# Shaping a minibinder for a FecR/PupR family regulator

The starting design is a helical, 70-residue minibinder that rests its first two helices against a FecR/PupR family sigma factor regulator from Pseudomonas aeruginosa. All structures and binding effects here are computed rather than measured.

Target sequence: MNSPQEQQQIRQQGAEWAIRLDGGDLDRSRREALDGWLAADPRHPAALALAQRTWKQLGSLAEPRTMVQTPASGGCSSR

Starting design: SNFSAPQIAILRVFKRKAENGEISPRFIRAWIRRILAALGYSKKEIEEIVKGLDDEEAEKALIRVLERNT

A model of the two together, with the target as the first chain:
Amino acid sequence: MNSPQEQQQIRQQGAEWAIRLDGGDLDRSRREALDGWLAADPRHPAALALAQRTWKQLGSLAEPRTMVQTPASGGCSSR
Amino acid sequence: SNFSAPQIAILRVFKRKAENGEISPRFIRAWIRRILAALGYSKKEIEEIVKGLDDEEAEKALIRVLERNT
């Protein structure tokens, strides 16, 4: 039973978590919040996975390969 | 040129973070490049755009592009 508004909210929440995860390791408090969010709704794990794939696809369009050679491989996006 | 619903969700979160000053200036330029590429700009066009922007100009440009496309 998915309303359009409900699906949009789930996509927004998944996008928020995907971006936070790409920015580095979460501290304990945010990791616990993520686990709680994932457990709260069976649709949430798929929404996170889709958002992570979408984020990676957007990043691959423009990411310069030479800038990825820093020791932290995500460095060009958040260093 | 139109973004998908999952892409719009990503871009809206990013716009909110940029508006709130939650994105570092170095990160902003990397993201302008990604968004312009997704909009179909060539690498040459993107570098000309990004090269001409200081940190404040880049932030405003990112927000403007996101507003028009979300």

On binder helix 1, I10 lies against target A15, T54, W55 and L58, V13 reaches target I19, and R16 pairs with target E16. On helix 2, W31 meets target W55 and R34 meets target L58. Each round mutates the working design, the best binder so far.

## Round 1: K17→R, W31→A, R68→E

Problem: What follows from trimming a tryptophan and exchanging charged residues?

Solution: The mutations are predicted to strengthen binding greatly and are kept. A31 only grazes target W55, R17 stays near the like-charged target R20, and position 68 remains outside the interface. Removing bulk may allow the accompanying shift, which brings binder I10 against target I19.

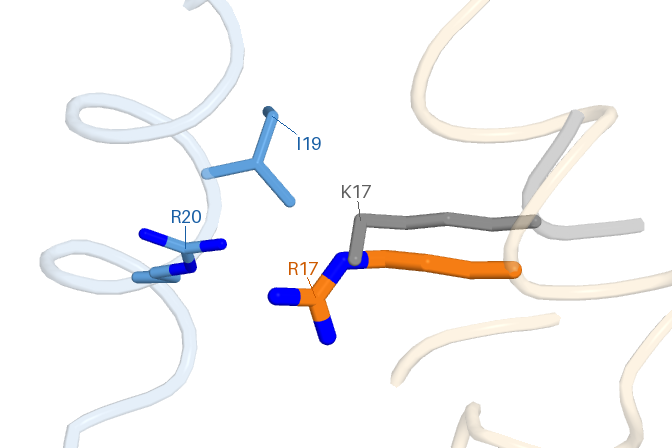
K17→R near target I19 and R20, with the old side chain gray, the new orange and target residues blue. Throughout, dashed lines are the polar contacts of just the one model drawn; the discussion ignores those that don't recur across predictions.

## Round 2: R12→E, R16→E, K43→E

Problem: How do glutamates fare in place of positive residues?

Solution: They are predicted to weaken binding sharply and are dropped. The binder shifts, and positions 12 and 16 lose light contacts with target Q12 and E16, respectively; position 43 still has no partner. Repulsion from target E16 may contribute.

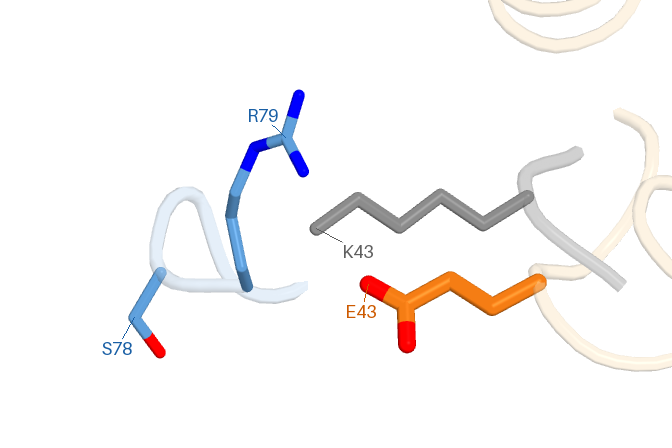
K43→E with target S78 and R79, the old binder overlaid on the new pose.

## Round 3: Q7→Y, A37→Y

Problem: What does a tyrosine on each contacting helix do?

Solution: Predicted binding weakens greatly, so neither stays. Y7 keeps glutamine's neighbours and hydrogen-bonds to target Q57, but Y37 finds no steady partner. The binder shifts and its F27 leaves target I19 and D22, perhaps outweighing the new bond.

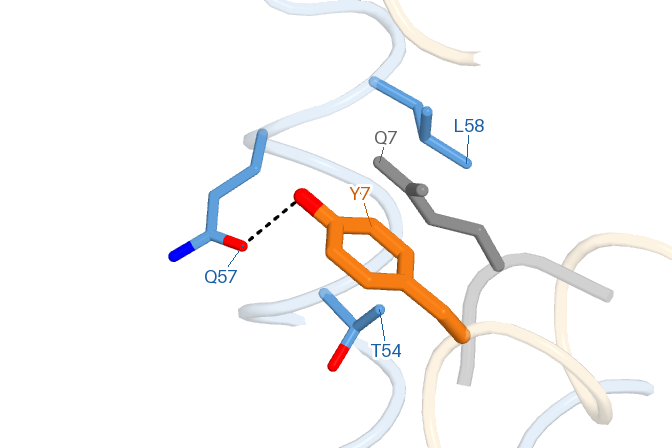
Q7→Y beside target T54, Q57 and L58.

## Round 4: I10→V, R34→P

Problem: What if I10 shrinks and proline enters helix 2?

Solution: This is predicted to weaken binding severely and is discarded. The binder cannot be placed reliably. Valine may underfill the space among target A15, I19 and W55, while proline may distort the helix and cannot reproduce arginine's hydrogen bond to the target W55 backbone.

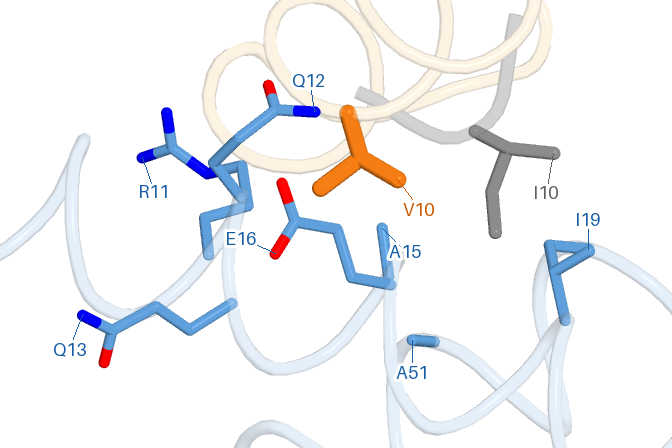
I10→V overlaid on the earlier pose, near target A15, I19 and A51.

## Round 5: A31→L, R34→K, A38→V

Problem: How does helix 2 respond to lysine and larger nonpolar residues?

Solution: Much weaker binding is predicted, and the working design stands. The variant's placement is uncertain. L31 and V38 could crowd target W55 and L58, where the alanines sit, and lysine may miss arginine's hydrogen bond.

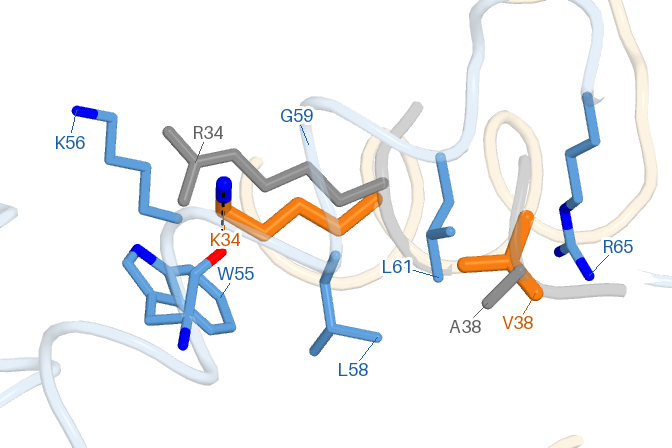
R34→K and A38→V near target W55, L58 and G59.

## Round 6: A5→W, A37→M

Problem: What happens when alanines near the interface's ends grow?

Solution: The pair is predicted to weaken binding markedly and is set aside. No dependable arrangement emerges. Binder A5 rests against target R11 and binder A37 skims target G59, so either site may lack room.

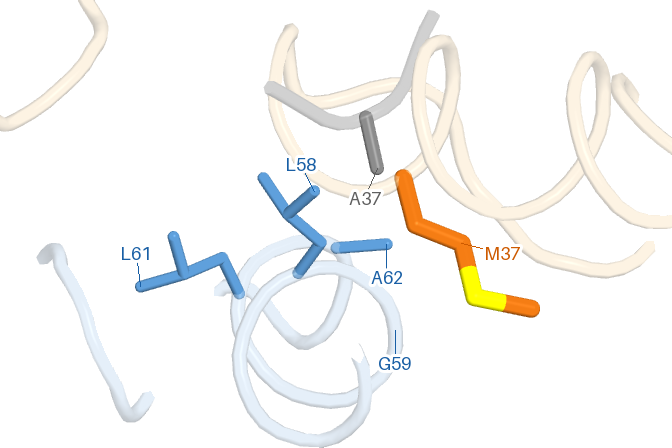
A37→M near target L58, G59 and A62.

## Round 7: F27→Y, A30→K

Problem: What do an added hydroxyl and positive charge bring to helix 2?

Solution: Together they are predicted to strengthen binding greatly, and both carry forward. Y27 retains the ring's contacts with target I19, D22 and G23, adding hydrogen bonds to target D22 and W55. K30 forms a salt bridge with target D22, where alanine has no contact, a plausible source of the gain.

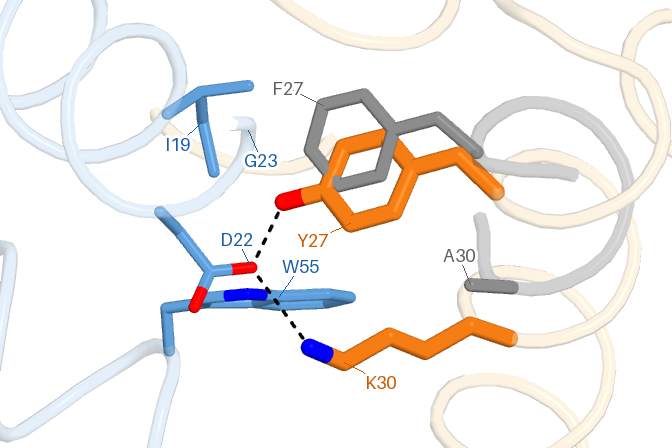
F27→Y and A30→K beside target I19, D22, G23 and W55.

## Round 8: R12→K, Y27→F

Problem: What if that hydroxyl goes and position 12 becomes lysine?

Solution: Predicted binding strengthens, and both mutations join the working design. F27 trades its hydrogen bonds for packing against target W55, while K12, like arginine, only brushes target Q8 and Q12. With binder K30 serving target D22, the hydroxyl may be dispensable.

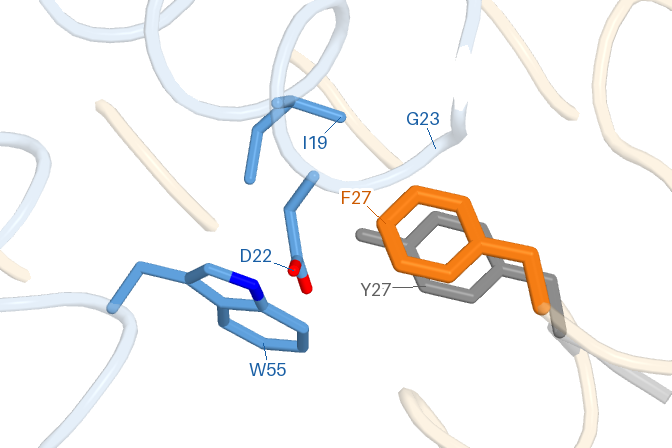
Y27→F beside target I19, D22, G23 and W55.

## Round 9: Q7→L, F14→Y

Problem: How does redistributing polarity along helix 1 play out?

Solution: It is predicted to weaken binding substantially, so both mutations go. L7 adds contact with target W55, and Y14 keeps phenylalanine's partners, target I19 and W55. Burying a hydroxyl there may be costly, and binder I10 loses target A15.

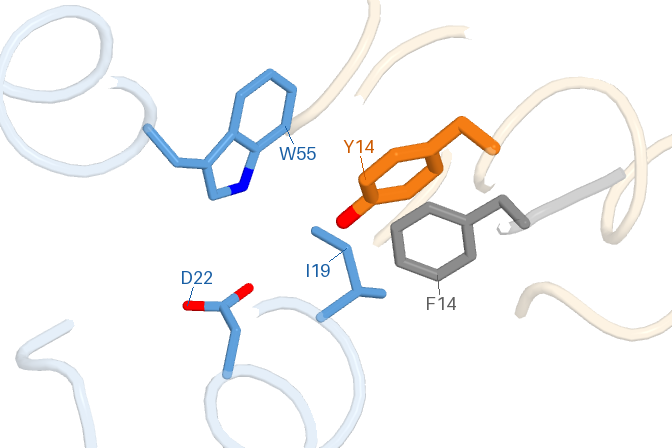
F14→Y near target I19, D22 and W55.

## Round 10: I10→Y, A31→W

Problem: What comes of large aromatics at positions 10 and 31?

Solution: Binding is expected to weaken greatly, and neither is retained. The binder has no trustworthy placement. Tyrosine may overfill isoleucine's site among target A15, I19, A51 and W55, while tryptophan restores bulk beside target W55.

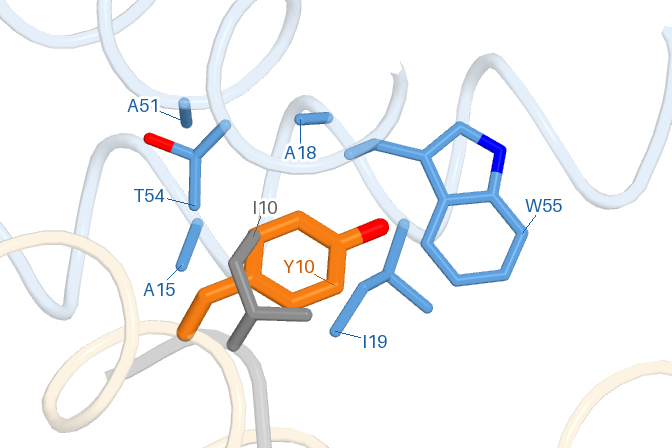
I10→Y among target A15, I19, A51 and W55.

## Round 11: F27→Y, A38→T

Problem: How does tyrosine at 27 fare alongside threonine at 38?

Solution: The combination is predicted to weaken binding and is dropped. Y27 regains its hydrogen bonds, and T38 bonds to the target G59 backbone while staying against target L58. These bonds may not repay the cost of stripping water from the hydroxyls.

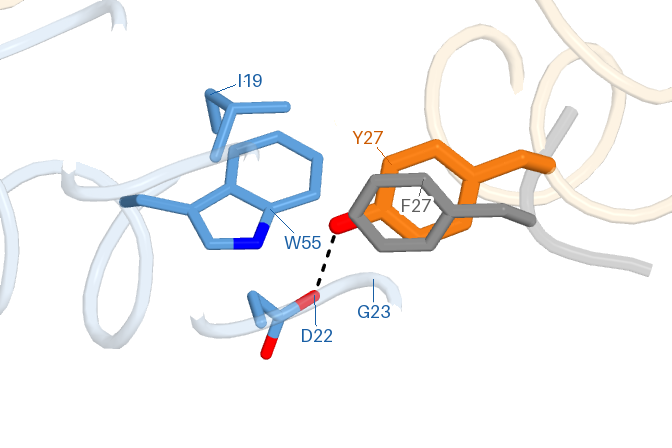
F27→Y beside target I19, D22, G23 and W55.

## Round 12: R34→E, A38→M

Problem: What if position 34 reverses charge and 38 lengthens?

Solution: Modelled binding weakens steeply, leaving the working design unchanged. The arrangement is unresolved. Glutamate cannot donate arginine's hydrogen bond to the target W55 backbone, and methionine may crowd target L58.

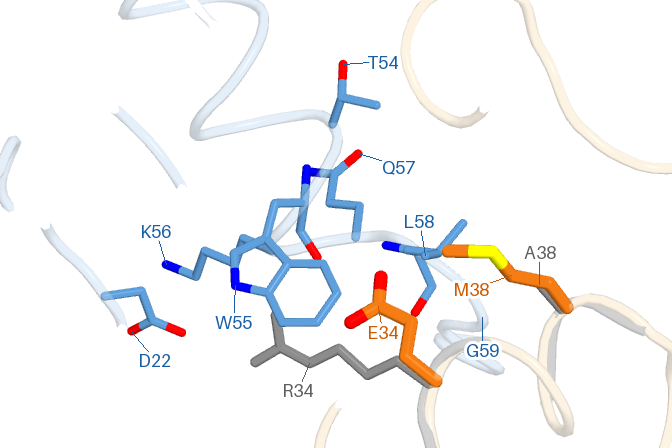
R34→E and A38→M overlaid on the earlier pose, near target W55, K56 and L58.

## Round 13: R34→I, A38→T

Problem: What about branched side chains at those positions?

Solution: They are predicted to weaken binding greatly and are discarded. I34 still touches target W55 and L58 but loses the backbone hydrogen bond and target K56, while T38 only skims target L58. Nonpolar contact seems a poor substitute for arginine's reach and bonding.

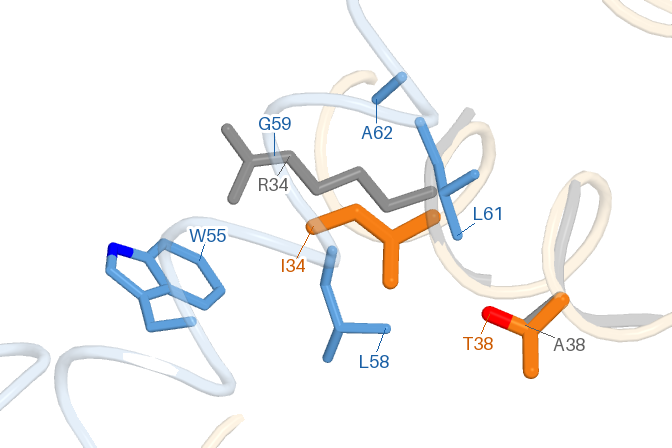
R34→I and A38→T near target W55, L58 and G59, the old binder overlaid on the new pose.

## Round 14: V13→Y, R16→Y, A37→L

Problem: How do tyrosines on helix 1 combine with leucine on helix 2?

Solution: Far weaker binding is predicted, so none stays. No reliable complex emerges. Y16 gives up the charge that pairs with target E16, Y13 may overfill valine's place by target A15 and I19, and L37 may crowd target G59.

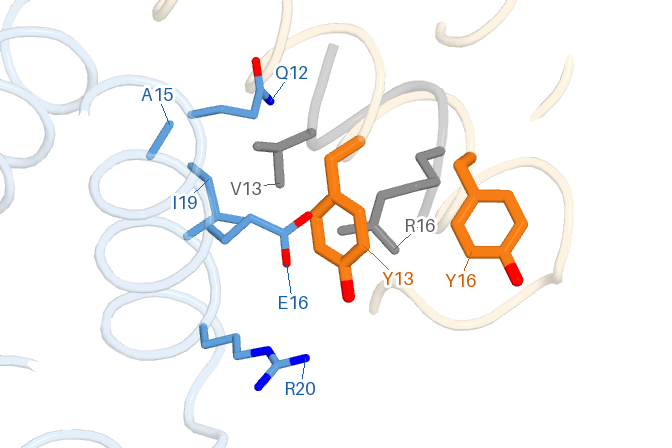
V13→Y and R16→Y overlaid on the earlier pose, near target A15, E16 and I19.

## Round 15: I10→M, K12→R

Problem: What if position 10 becomes methionine and arginine returns to 12?

Solution: This is predicted to weaken binding and is not kept. M10 retains isoleucine's partners and R12 remains marginal, but the backbone hydrogen bond between binder A9 and target Q12 disappears. Flexible methionine may seat the helix less precisely.

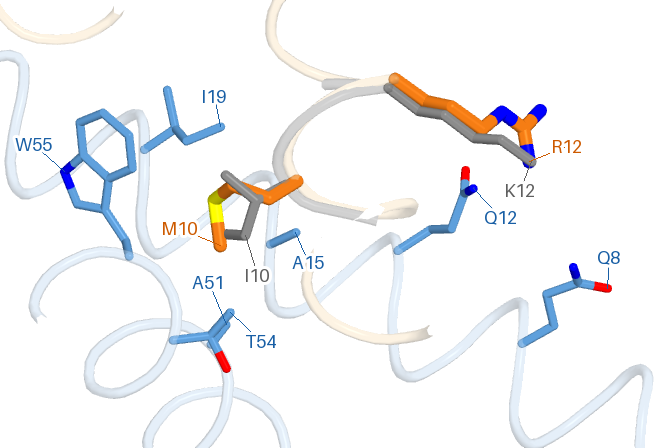
I10→M and K12→R near target Q12, A15, I19 and W55.

## Round 16: F3→Y, I10→M

Problem: How does that methionine fare with tyrosine in the opening loop?

Solution: Predicted binding weakens greatly, and the working design stands. M10 again keeps its neighbours, but Y3 loses target L58 and binder Q7 leaves target T54 and L58, suggesting that this end loosens.

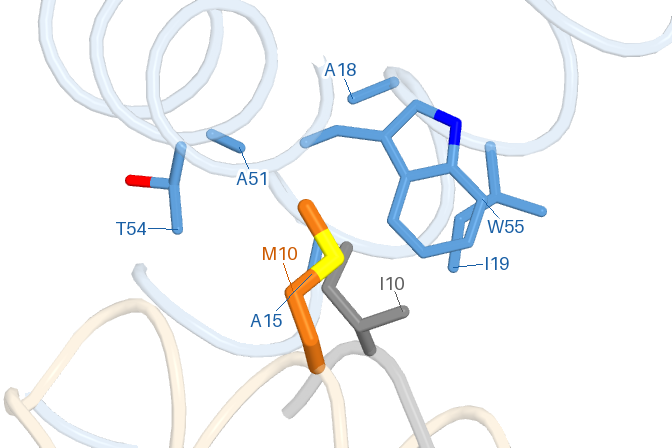
I10→M among target A15, I19, A51 and W55.

## The resulting design

The best design comes from round 8 and is predicted to bind far more strongly than the start, with a confidently modelled interface. It carries R12→K, K17→R, A30→K, W31→A and R68→E.

Final sequence: SNFSAPQIAILKVFKRRAENGEISPRFIRKAIRRILAALGYSKKEIEEIVKGLDDEEAEKALIRVLEENT

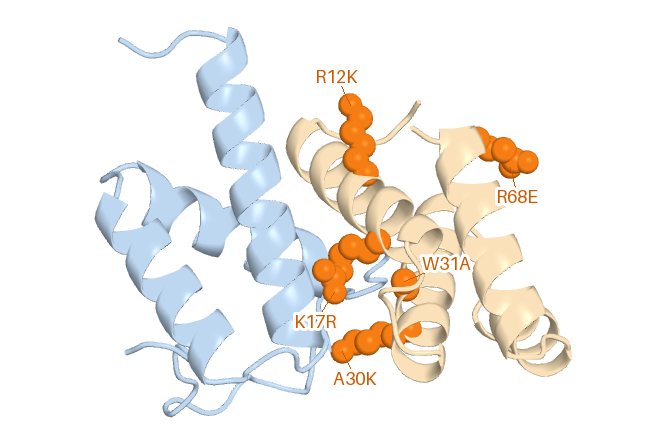
The final complex, with the target pale blue, the binder pale orange and side chains that differ from the start as orange spheres.

## What this target wants

Because the mutations come in groups, individual preferences are inferences. The predictions favor a closely fitted nonpolar centre: binder I10, V13, F14 and F27 around target I19 and W55, with binder F3 and Q7 covering target L58. Around it, they favor long positive side chains: R16 for target E16, K30 for target D22, and R34 for the target W55 backbone.

They also favor alanine at binder positions 5, 31, 37 and 38. Changes to avoid are added bulk at those sites, reshaping I10, acids at 16 or 34, and hydroxyls on F3 or F14.